Designing an antibody Fv against an NADPH-dependent FMN reductase-like protein

The starting design is an antibody Fv, a paired heavy-chain and light-chain variable domain, with no reliably predicted position on its target, an NADPH-dependent FMN reductase-like domain-containing protein. Every structure and binding effect described here is computed, and none has been measured.

Target: MKVIGIIGSPRKDGNTTYLMKRVLEVLDNNFETEMIFLKELDINPCEGCHSCVNKGNCIIEDDMQLIFEKLKKSSVILLSSPVYMGGTTSRLRIFMERTWHLRKGQLKNKIASYIVVGRRDLGVAVNEIEEYFSRIKALKLSGIIGYGFEKNDINKDHESLNNVARLSNQILNLYKTKNL

Starting design: VH: DVQLQESGPSLVKPSQTLSLTCSVTGDSVSSGSWSWIRKFPGNRLEYMGYVFSHGKTYYNPSLKSRISITRDTSKNQYYLDLNSVTTEDTATYYCANRASAYWGQGTLVTVSA VL: DIVLTQSPATLSVTPGNSVSLSCRASQSVYAQVHWYQQKSHESPRLLIKAATLRLSGIPSRFSGSGSGTDFTLSINSVETEDFGMYFCQQALYQPLTFGGGTKLEIK

Predicted complex (target, then binder):
Amino acid sequence: MKVIGIIGSPRKDGNTTYLMKRVLEVLDNNFETEMIFLKELDINPCEGCHSCVNKGNCIIEDDMQLIFEKLKKSSVILLSSPVYMGGTTSRLRIFMERTWHLRKGQLKNKIASYIVVGRRDLGVAVNEIEEYFSRIKALKLSGIIGYGFEKNDINKDHESLNNVARLSNQILNLYKTKNL
Amino acid sequence: DVQLQESGPSLVKPSQTLSLTCSVTGDSVSSGSWSWIRKFPGNRLEYMGYVFSHGKTYYNPSLKSRISITRDTSKNQYYLDLNSVTTEDTATYYCANRASAYWGQGTLVTVSA
Amino acid sequence: DIVLTQSPATLSVTPGNSVSLSCRASQSVYAQVHWYQQKSHESPRLLIKAATLRLSGIPSRFSGSGSGTDFTLSINSVETEDFGMYFCQQALYQPLTFGGGTKLEIK
């Protein structure tokens, strides 16, 4: 019963990272949780070499190799990104493209959701993540959308806490329904 | 199997700092989340705080700035420091994983002059 | 803080009979309530996670139900080893809080 949270934001103290931490803190009451901050990892873009077709795994030896194993062992995958130029961060895009070899069922039926924060026009970033979830055949839950949150004091945003509670409960309920 | 064991003084004087150690075997303190819980005379339980796998801590507001939870991954231990104790801090102190499936045996700490 | 009110405070029962222990939250915590047993001179033992999920090794006579604000721990055919304290705990909102407990004792 493992949850993996992938943080595409470059900022450890940004709004998106804050919301992911809050979600994982609540889920940690019921699941084993892990947070991966992509900026701290040595991850490289896909080279389009197609070596994974024959080998069943990506040949690029960087920190993505550890992430592949963590994804396969997880029950719940959470992706988070601020909106940069209308889409997700480049780091989250790199993560998504490097997992192309896992599209064949290794991540099928895992519970997946998102946290997207931006000022306006978040739909393209959300659609990008949802398309990725469809490609890996995950069970999608509607995530958390945040608009320009400012972190002043960490416990004063009641609306964000309600959305965290909702998503956490939906994840727990879907997990129970899957039975084994 | 995961096992937790508390250690530290059983008697602390008022105004001093209560310092406890939790030794963990069967799992890494850098993996998962680890908590301190206390039980007062009269069977009231209080969640004091916890440290997450990524190093962030949460402290119960009732303890304000008196509490600190830290860890040492090389020794596979995590710690409780509770400053400026009073007789009201007399309790049995437990370490536990955050999901509370694994608890230590508990240690009674008495705060008395 | 979320207040959890457990009732009754003490429940006397003859072994072999069934009982239900109540936990009421001051606001909805969805299904995120845990149940613990604590016998004399022991640490708490987690019985039920997330209102209904019995942990491995817990006897099937223990079951949990409820959601929102009202939660119940049921013990079918109480055995002598079941006597002790029972606590509920909400696992959703910080600070995490415990109920005041129900003492289950022999009648």
């Amino acid at each position: 019963m493992k949850v993996i949270g992938i943080i595409g934001s470059p900022r450890k103290d940004g709004n998106t990272t804050y919301l992911m931490k809050r979600v994982l803190e609540v889920l940690d009451n019921n699941f084993e949780t892990e947070m991966i901050f992509l900026k701290e990892l040595d991850i490289n873009p896909c080279e389009g070499c197609h070596s994974c077709v024959n080998k069943g795994n990506c040949i690029i030896e960087d920190d993505m190799q550890l992430i592949f194993e963590k994804l396969k062992k997880s029950s719940v995958i959470l992706l988070s990104s601020p909106v940069y130029m209308g889409g997700t961060t480049s780091r989250l895009r790199i993560f998504m493209e490097r997992t192309w070899h896992l599209r064949k069922g290794q991540l099928k039926n895992k519970i997946a959701s998102y946290i997207v924060v931006g000022r306006r026009d978040l739909g393209v970033a959300v659609n990008e993540i949802e398309e990725y979830f469809s490609r890996i055949k995950a069970l999608k839950l509607s995530g958390i959308i945040g608009y320009g949150f400012e972190k002043n004091d960490i416990n004063k945003d009641h609306e964000s806490l309600n959305n965290v509670a909702r998503l956490s409960n939906q994840i727990l309920n879907l997990y129970k329904t899957k039975n084994l | 199997d995961v096992q937790l064991q508390e250690s530290g003084p059983s008697l602390v004087k008022p105004s001093q700092t209560l310092s406890l150690t939790c030794s963990v075997t069967g799992d890494s303190v850098s993996s998962g989340s680890w908590s301190w819980i206390r039980k007062f005379p009269g069977n009231r339980l209080e969640y004091m705080g916890y440290v997450f796998s990524h190093g962030k801590t949460y402290y119960n507001p009732s303890l304000k700035s008196r509490i600190s939870i830290t860890r040492d991954t090389s020794k596979n231990q995590y710690y409780l420091d509770l400053n400026s104790v009073t007789t009201e801090d007399t309790a049995t102190y437990y370490c536990a994983n955050r999901a509370s499936a694994y608890w230590g045996q508990g240690t009674l700490v008495t705060v008395s002059a | 803080d979320i207040v959890l009110t457990q009732s009754p405070a003490t429940l006397s029962v003859t072994p072999g009979n069934s009982v239900s222990l109540s936990c009421r939250a001051s606001q909805s915590v969805y299904a995120q309530v845990h149940w613990y047993q604590q016998k004399s001179h022991e640490s708490p033992r987690l019985l039920i996670k997330a209102a209904t999920l019995r942990l491995s090794g817990i006897p099937s006579r223990f079951s949990g139900s409820g959601s929102g604000t009202d939660f119940t721990l049921s013990i079918n055919s109480v055995e002598t080893e079941d006597f002790g304290m029972y606590f509920c705990q909400q696992a959703l909102y910080q600070p995490l809080t415990f109920g005041g407990g129900t003492k289950l004792e022999i009648k």

Residues are numbered sequentially along each chain, not by a standard antibody scheme. Each mutant is built on and compared with the template, the best design up to that point.

Mutant 1. Light-chain A50Y puts a large aromatic ring in CDR-L2, where the alanine has no contacts that can be assigned. The mutant ranks lower, so A50 stays. Its placement is also uncertain, leaving no contacts to explain the drop.

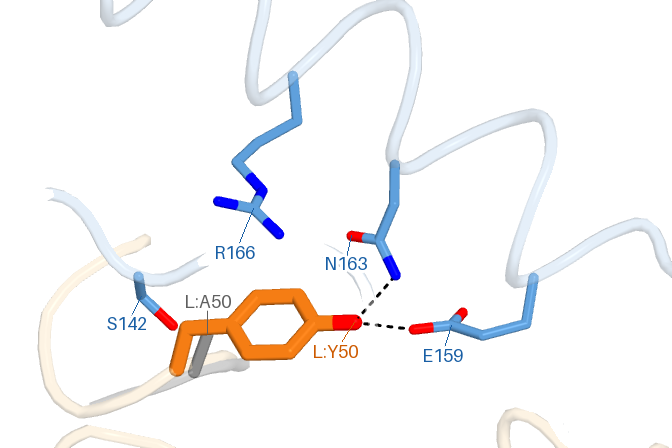
Light-chain A50Y near target S142, E159, N163 and R166, with the old binder laid onto the new pose, the old side chain in gray, the new one in orange and target residues in blue. Throughout, dashed lines are the polar contacts of just the one model drawn; some don't hold up in repeat predictions, and the text doesn't count them.

Mutant 2. Heavy-chain R98K exchanges one positive residue for another in CDR-H3; the arginine has no known partners in the unplaced template. Predicted binding is stronger, and this mutant becomes the template. The Fv now has a defined site, where K98 lies against target D28, forms a salt bridge with it, and hydrogen-bonds to target N29 and the backbone of E25. Since the charge is unchanged, lysine may simply fit where arginine's broader tip does not.

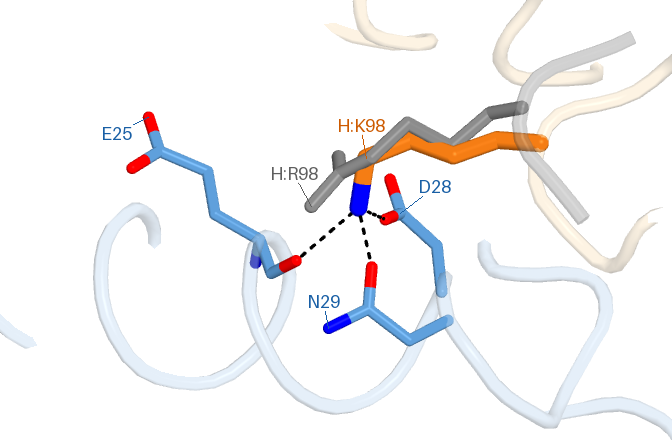
Heavy-chain R98K with target E25, D28 and N29.

Mutant 3. Light-chain Y30R and T52L are made together. In CDR-L1, Y30 rests against target N169, while T52 in CDR-L2 hydrogen-bonds to target K176. The pair is computed to be strongly unfavorable and is dropped. The Fv no longer settles into a reliable pose. Arginine gives up the flat ring and leucine cannot hydrogen-bond through its side chain, so either could be responsible.

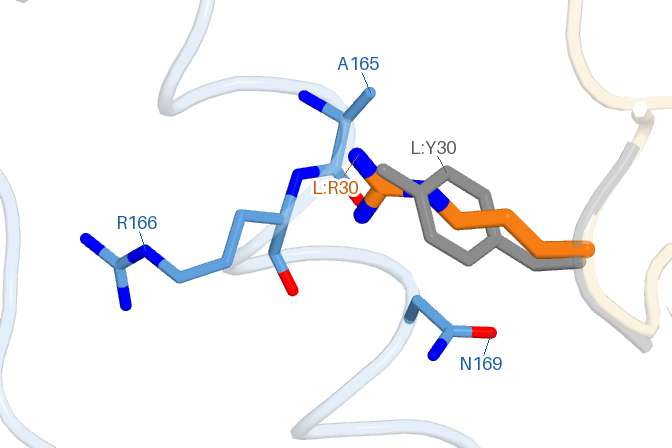
Light-chain Y30R near target A165, R166 and N169, with the mutant laid onto the template's pose.

Mutant 4. Heavy-chain G32R in CDR-H1 accompanies light-chain A31I in CDR-L1. The glycine has no consistent partner, and the alanine only grazes target N169, N173 and K176. The result is a better predicted binder, and both mutations are kept. R32 lies along target E32 and makes a salt bridge with it. I31 nestles against target L172 and N173, and its backbone hydrogen-bonds to target N169. Charge pairing and fuller packing could both help, but their shares cannot be separated.

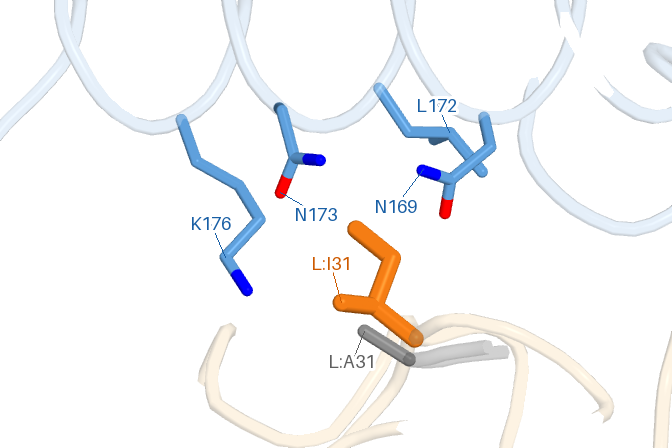
Light-chain A31I with target N169, L172, N173 and K176.

Mutant 5. Light-chain T52D replaces the threonine that hydrogen-bonds to target K176. This mutation is expected to enhance affinity and joins the template. D52 forms a salt bridge with the same lysine. The likely benefit is that a negative carboxylate complements the positive amine better than a neutral hydroxyl does.

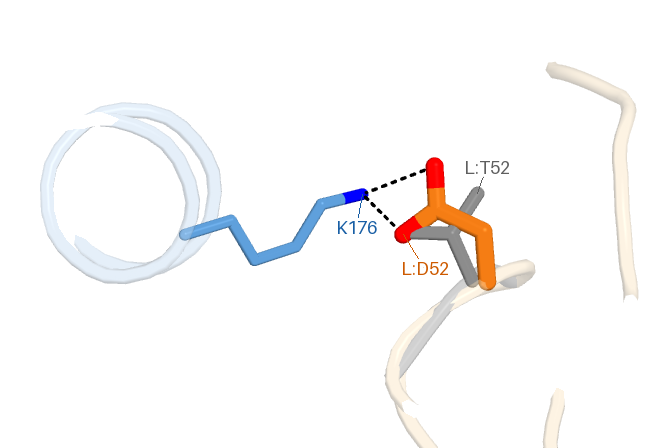
Light-chain T52D with target K176.

Mutant 6. Heavy-chain H54W enlarges a CDR-H2 residue that touches target K21, E25 and M35 and hydrogen-bonds to E25. Predicted binding is about the same, and the template keeps histidine. Tryptophan retains those neighbors and reaches target L24, but loses the hydrogen bond. The extra nonpolar contact may just offset the polar one given up.

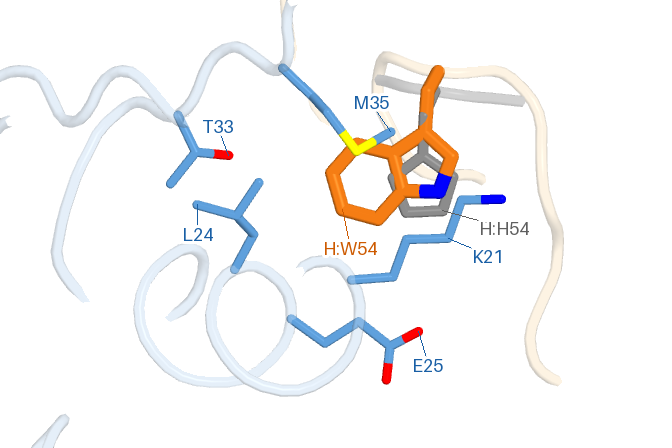
Heavy-chain H54W with target K21, L24, E25, T33 and M35.

Mutant 7. Heavy-chain K56D reverses the charge of a CDR-H2 residue with no lasting target contact. The mutant ranks higher and takes over as the template. D56 makes a salt bridge with target K21, though it also sits near the like charge of target E25. Elsewhere, heavy-chain R32 loses its close packing with target E32, and light-chain Q32 its hydrogen bond to target S168. The new attraction apparently outweighs these costs.

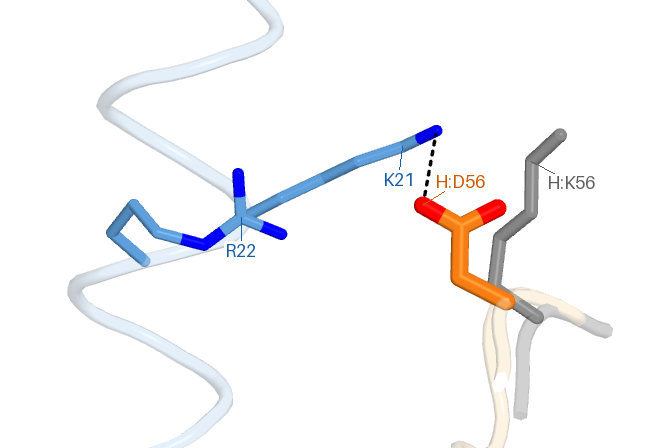
Heavy-chain K56D with target K21 and R22.

Mutant 8. Heavy-chain K98S removes the lysine that forms a salt bridge with target D28 and hydrogen-bonds to target N29 and the E25 backbone. The ranking hardly moves, so K98 remains. Serine makes only a hydrogen bond to D28. Positive charge thus seems dispensable here, and the earlier gain from R98K may owe more to removing arginine than to adding lysine.

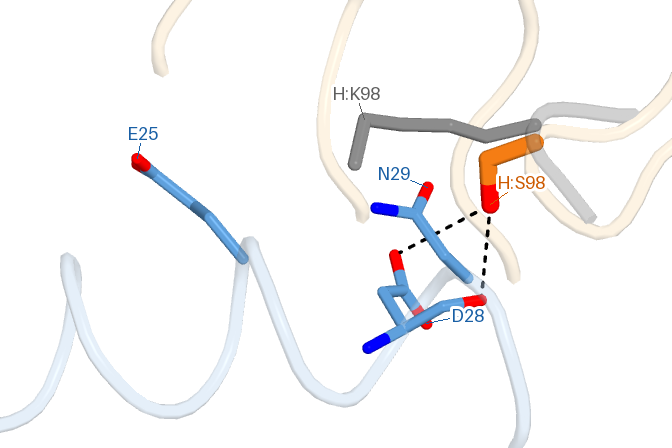
Heavy-chain K98S with target E25, D28 and N29.

Mutant 9. Heavy-chain S31R lengthens a CDR-H1 residue that just brushes target T33. The change is computed to be neutral and is not adopted. Arginine makes the same marginal contact, and probably adds nothing because it finds no acidic partner.

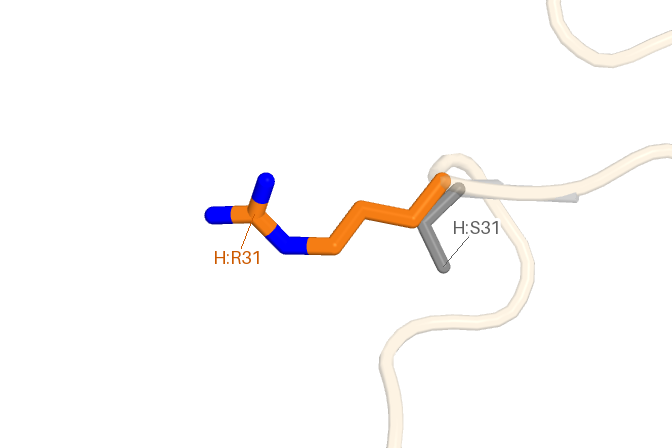
Heavy-chain S31R, with no target residue close enough to be drawn.

Mutant 10. Heavy-chain H54W is now combined with heavy-chain A99P in CDR-H3. In this template H54 touches target K21 and hydrogen-bonds to E25 while resting against it; A99 only skims target D28 and N29. Predicted binding strengthens, and both mutations go forward. W54 covers target L24, E25 and M35, and P99 fits against target N29 and N30. Heavy-chain F52 gains contact with target D28, and heavy-chain S53 a hydrogen bond to the target T33 backbone. In exchange, heavy-chain K98 loses its bond to the target E25 backbone, and light-chain I31 and Y93 lose contact with target N173 and A165, respectively. Because H54W alone was neutral on an earlier template, proline's packing and rigidity may matter, but A99P is never tested alone.

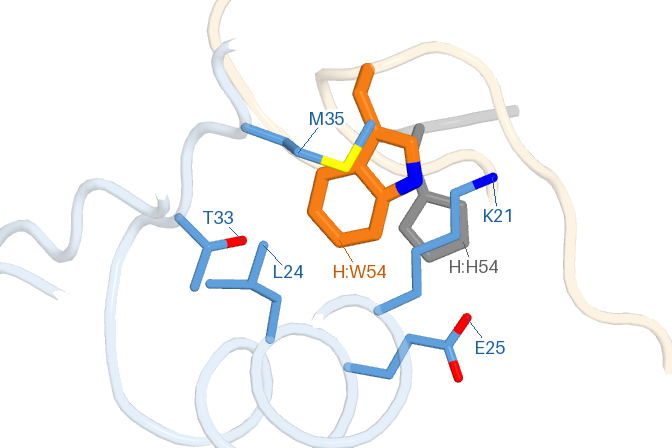
Heavy-chain H54W with target K21, L24, E25, T33 and M35.

Mutant 11. Light-chain I31V trims the isoleucine that now leans on target L172 and K176. The mutant is an equivalent predicted binder, and I31 is retained. Valine loses that packing but makes a backbone hydrogen bond to target N169. Isoleucine's extra reach therefore appears to matter little.

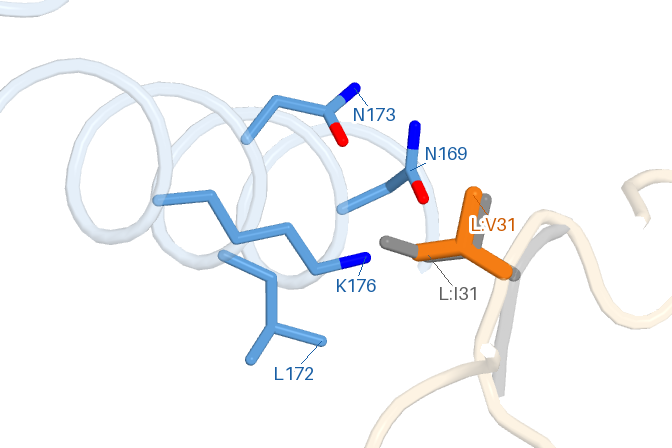
Light-chain I31V with target N169, L172, N173 and K176.

Mutant 12. Heavy-chain S53N and W54V alter neighbors in CDR-H2. S53 hydrogen-bonds to the target T33 backbone, and W54 spans target L24, E25 and M35. The mutant ranks far lower and is set aside. N53 keeps the backbone bond and also bonds to the T33 side chain, but V54 reaches only M35. Heavy-chain Y50 and F52 pick up contacts with target E25 and L24, while light-chain Q32 loses its bond to target N30 and light-chain L96 its contact with target N29. Losing the ring is a plausible cause, although S53N may contribute.

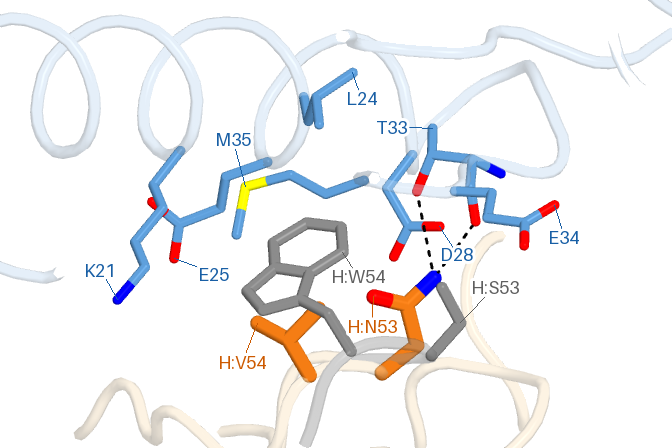
Heavy-chain W54V and S53N with target K21, L24, E25, D28, T33, E34 and M35.

Mutant 13. Heavy-chain W54N is paired with light-chain Q32N in CDR-L1. W54 covers target L24, E25 and M35, while Q32 hydrogen-bonds to target N30 and rests on L172. Together they are expected to reduce affinity sharply, and neither is kept. N54 touches only M35. Light-chain N32 bonds to target N30 and N169 but leaves L172, and light-chain Y93 regains target A165. Both shorter side chains surrender nonpolar contact, which the additions apparently cannot replace.

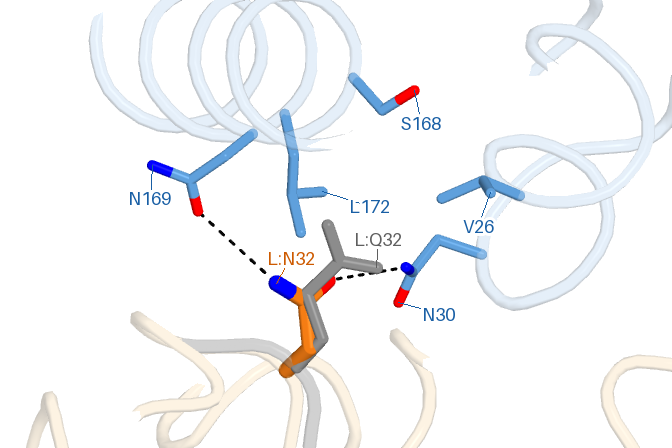
Light-chain Q32N with target V26, N30, S168, N169 and L172.

Mutant 14. Heavy-chain S33L replaces a CDR-H1 serine that hydrogen-bonds to target D28. Predicted binding is much weaker, so serine stays. Leucine presses against D28 without bonding to it. Heavy-chain F52, S53 and W54 lose their contacts with target D28, T33 and E25, respectively, although new ones form with target K21 and E25. The bulkier side chain probably denies the aspartate a polar partner and displaces CDR-H2.

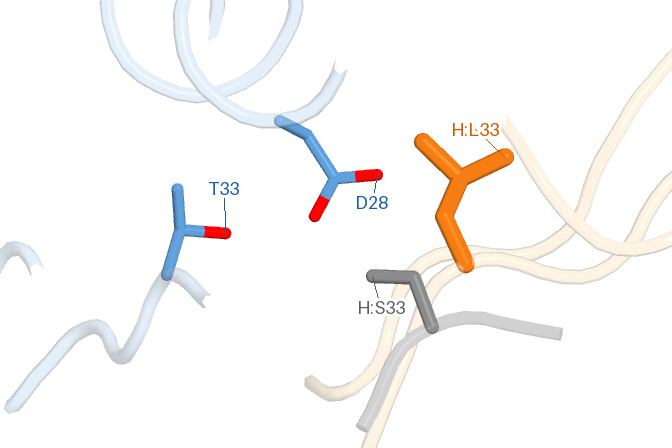
Heavy-chain S33L with target D28 and T33.

Mutant 15. Heavy-chain S33K comes with light-chain A91N in CDR-L3. S33 bonds to target D28, and A91 sits against target N29, hydrogen-bonding to it through the backbone. This is a far poorer predicted binder, and the template is unchanged. K33 forms a salt bridge with D28, and N91 keeps alanine's contacts while adding a bond to target N30. However, heavy-chain K98 loses its own bridge to D28, and heavy-chain F52 and S53 again part from target D28 and T33. Crowding at heavy-chain position 33 may outweigh the matching charge, though A91N could share the blame.

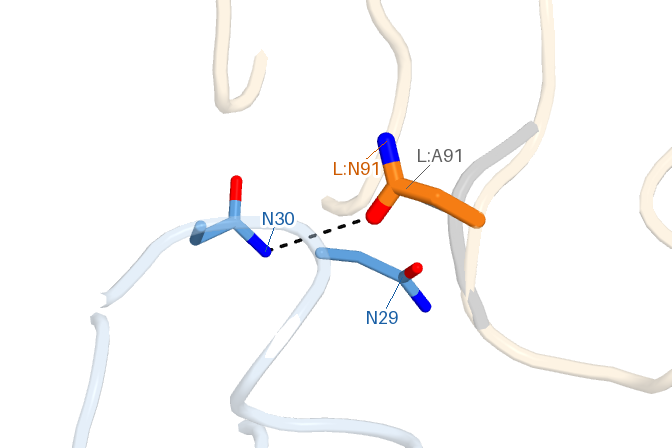
Light-chain A91N with target N29 and N30.

Mutant 16. Heavy-chain S33D and P99E introduce acids in place of the serine bonded to target D28 and the proline lying against target N29 and N30. The combination is computed to be unfavorable and is not carried forward. E99 keeps proline's neighbors, but D33 sets a negative charge against D28. Heavy-chain F52 and S53 lose the same contacts as before, while heavy-chain W54 and K98 gain a little. Repulsion, crowding and the loss of proline's rigidity are all possible causes.

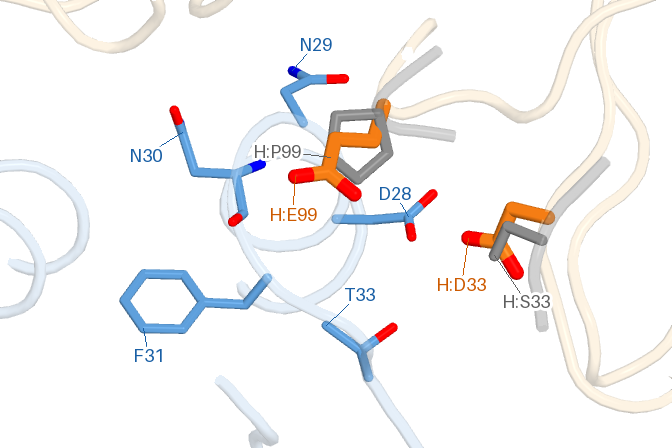
Heavy-chain P99E and S33D with target D28, N29, N30, F31 and T33.

The best design overall is mutant 10, which ranks far above the start and has a confidently predicted interface. It carries heavy-chain G32R, H54W, K56D, R98K and A99P, and light-chain A31I and T52D.

Final design: VH: DVQLQESGPSLVKPSQTLSLTCSVTGDSVSSRSWSWIRKFPGNRLEYMGYVFSWGDTYYNPSLKSRISITRDTSKNQYYLDLNSVTTEDTATYYCANKPSAYWGQGTLVTVSA VL: DIVLTQSPATLSVTPGNSVSLSCRASQSVYIQVHWYQQKSHESPRLLIKAADLRLSGIPSRFSGSGSGTDFTLSINSVETEDFGMYFCQQALYQPLTFGGGTKLEIK

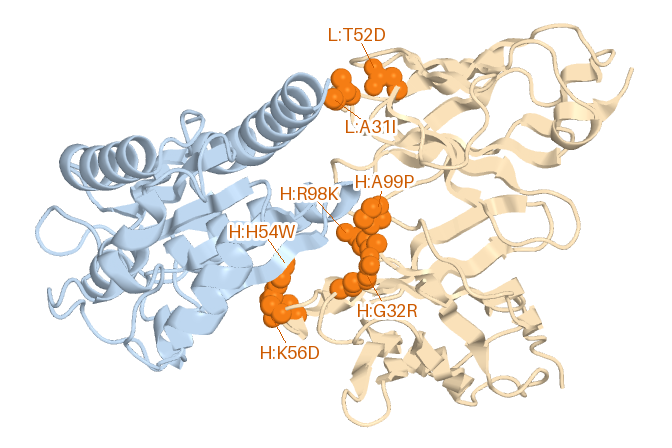
The final complex, with the target in pale blue, the binder in pale orange and the side chains that differ from the start as orange spheres.

On this target, the predictions favor a binder centered on helical residues D28, N29 and N30. Target D28 is best served by a small hydrogen-bonding serine at heavy-chain 33, with lysine or serine at heavy-chain 98. Target N29 and N30 are held by heavy-chain P99 and by light-chain Q32, H34, K49, A91 and L96, through packing and hydrogen bonds.

Around that center, the models favor acids at heavy-chain 56 and light-chain 52, facing target K21 and K176. Arginine at heavy-chain 32 pairs with target E32, though its benefit is not isolated. A ring at heavy-chain 54 suits the patch around target L24, E25 and M35. On the other helix, light-chain Y30 meets target N169, and isoleucine or valine serves at light-chain 31.

The predictions argue against arginine at heavy-chain 98, larger residues at heavy-chain 33 whatever their charge and, on evidence from double mutants, small residues at heavy-chain 54. They favor a new salt bridge or hydrogen bond only when the surrounding fit is largely preserved.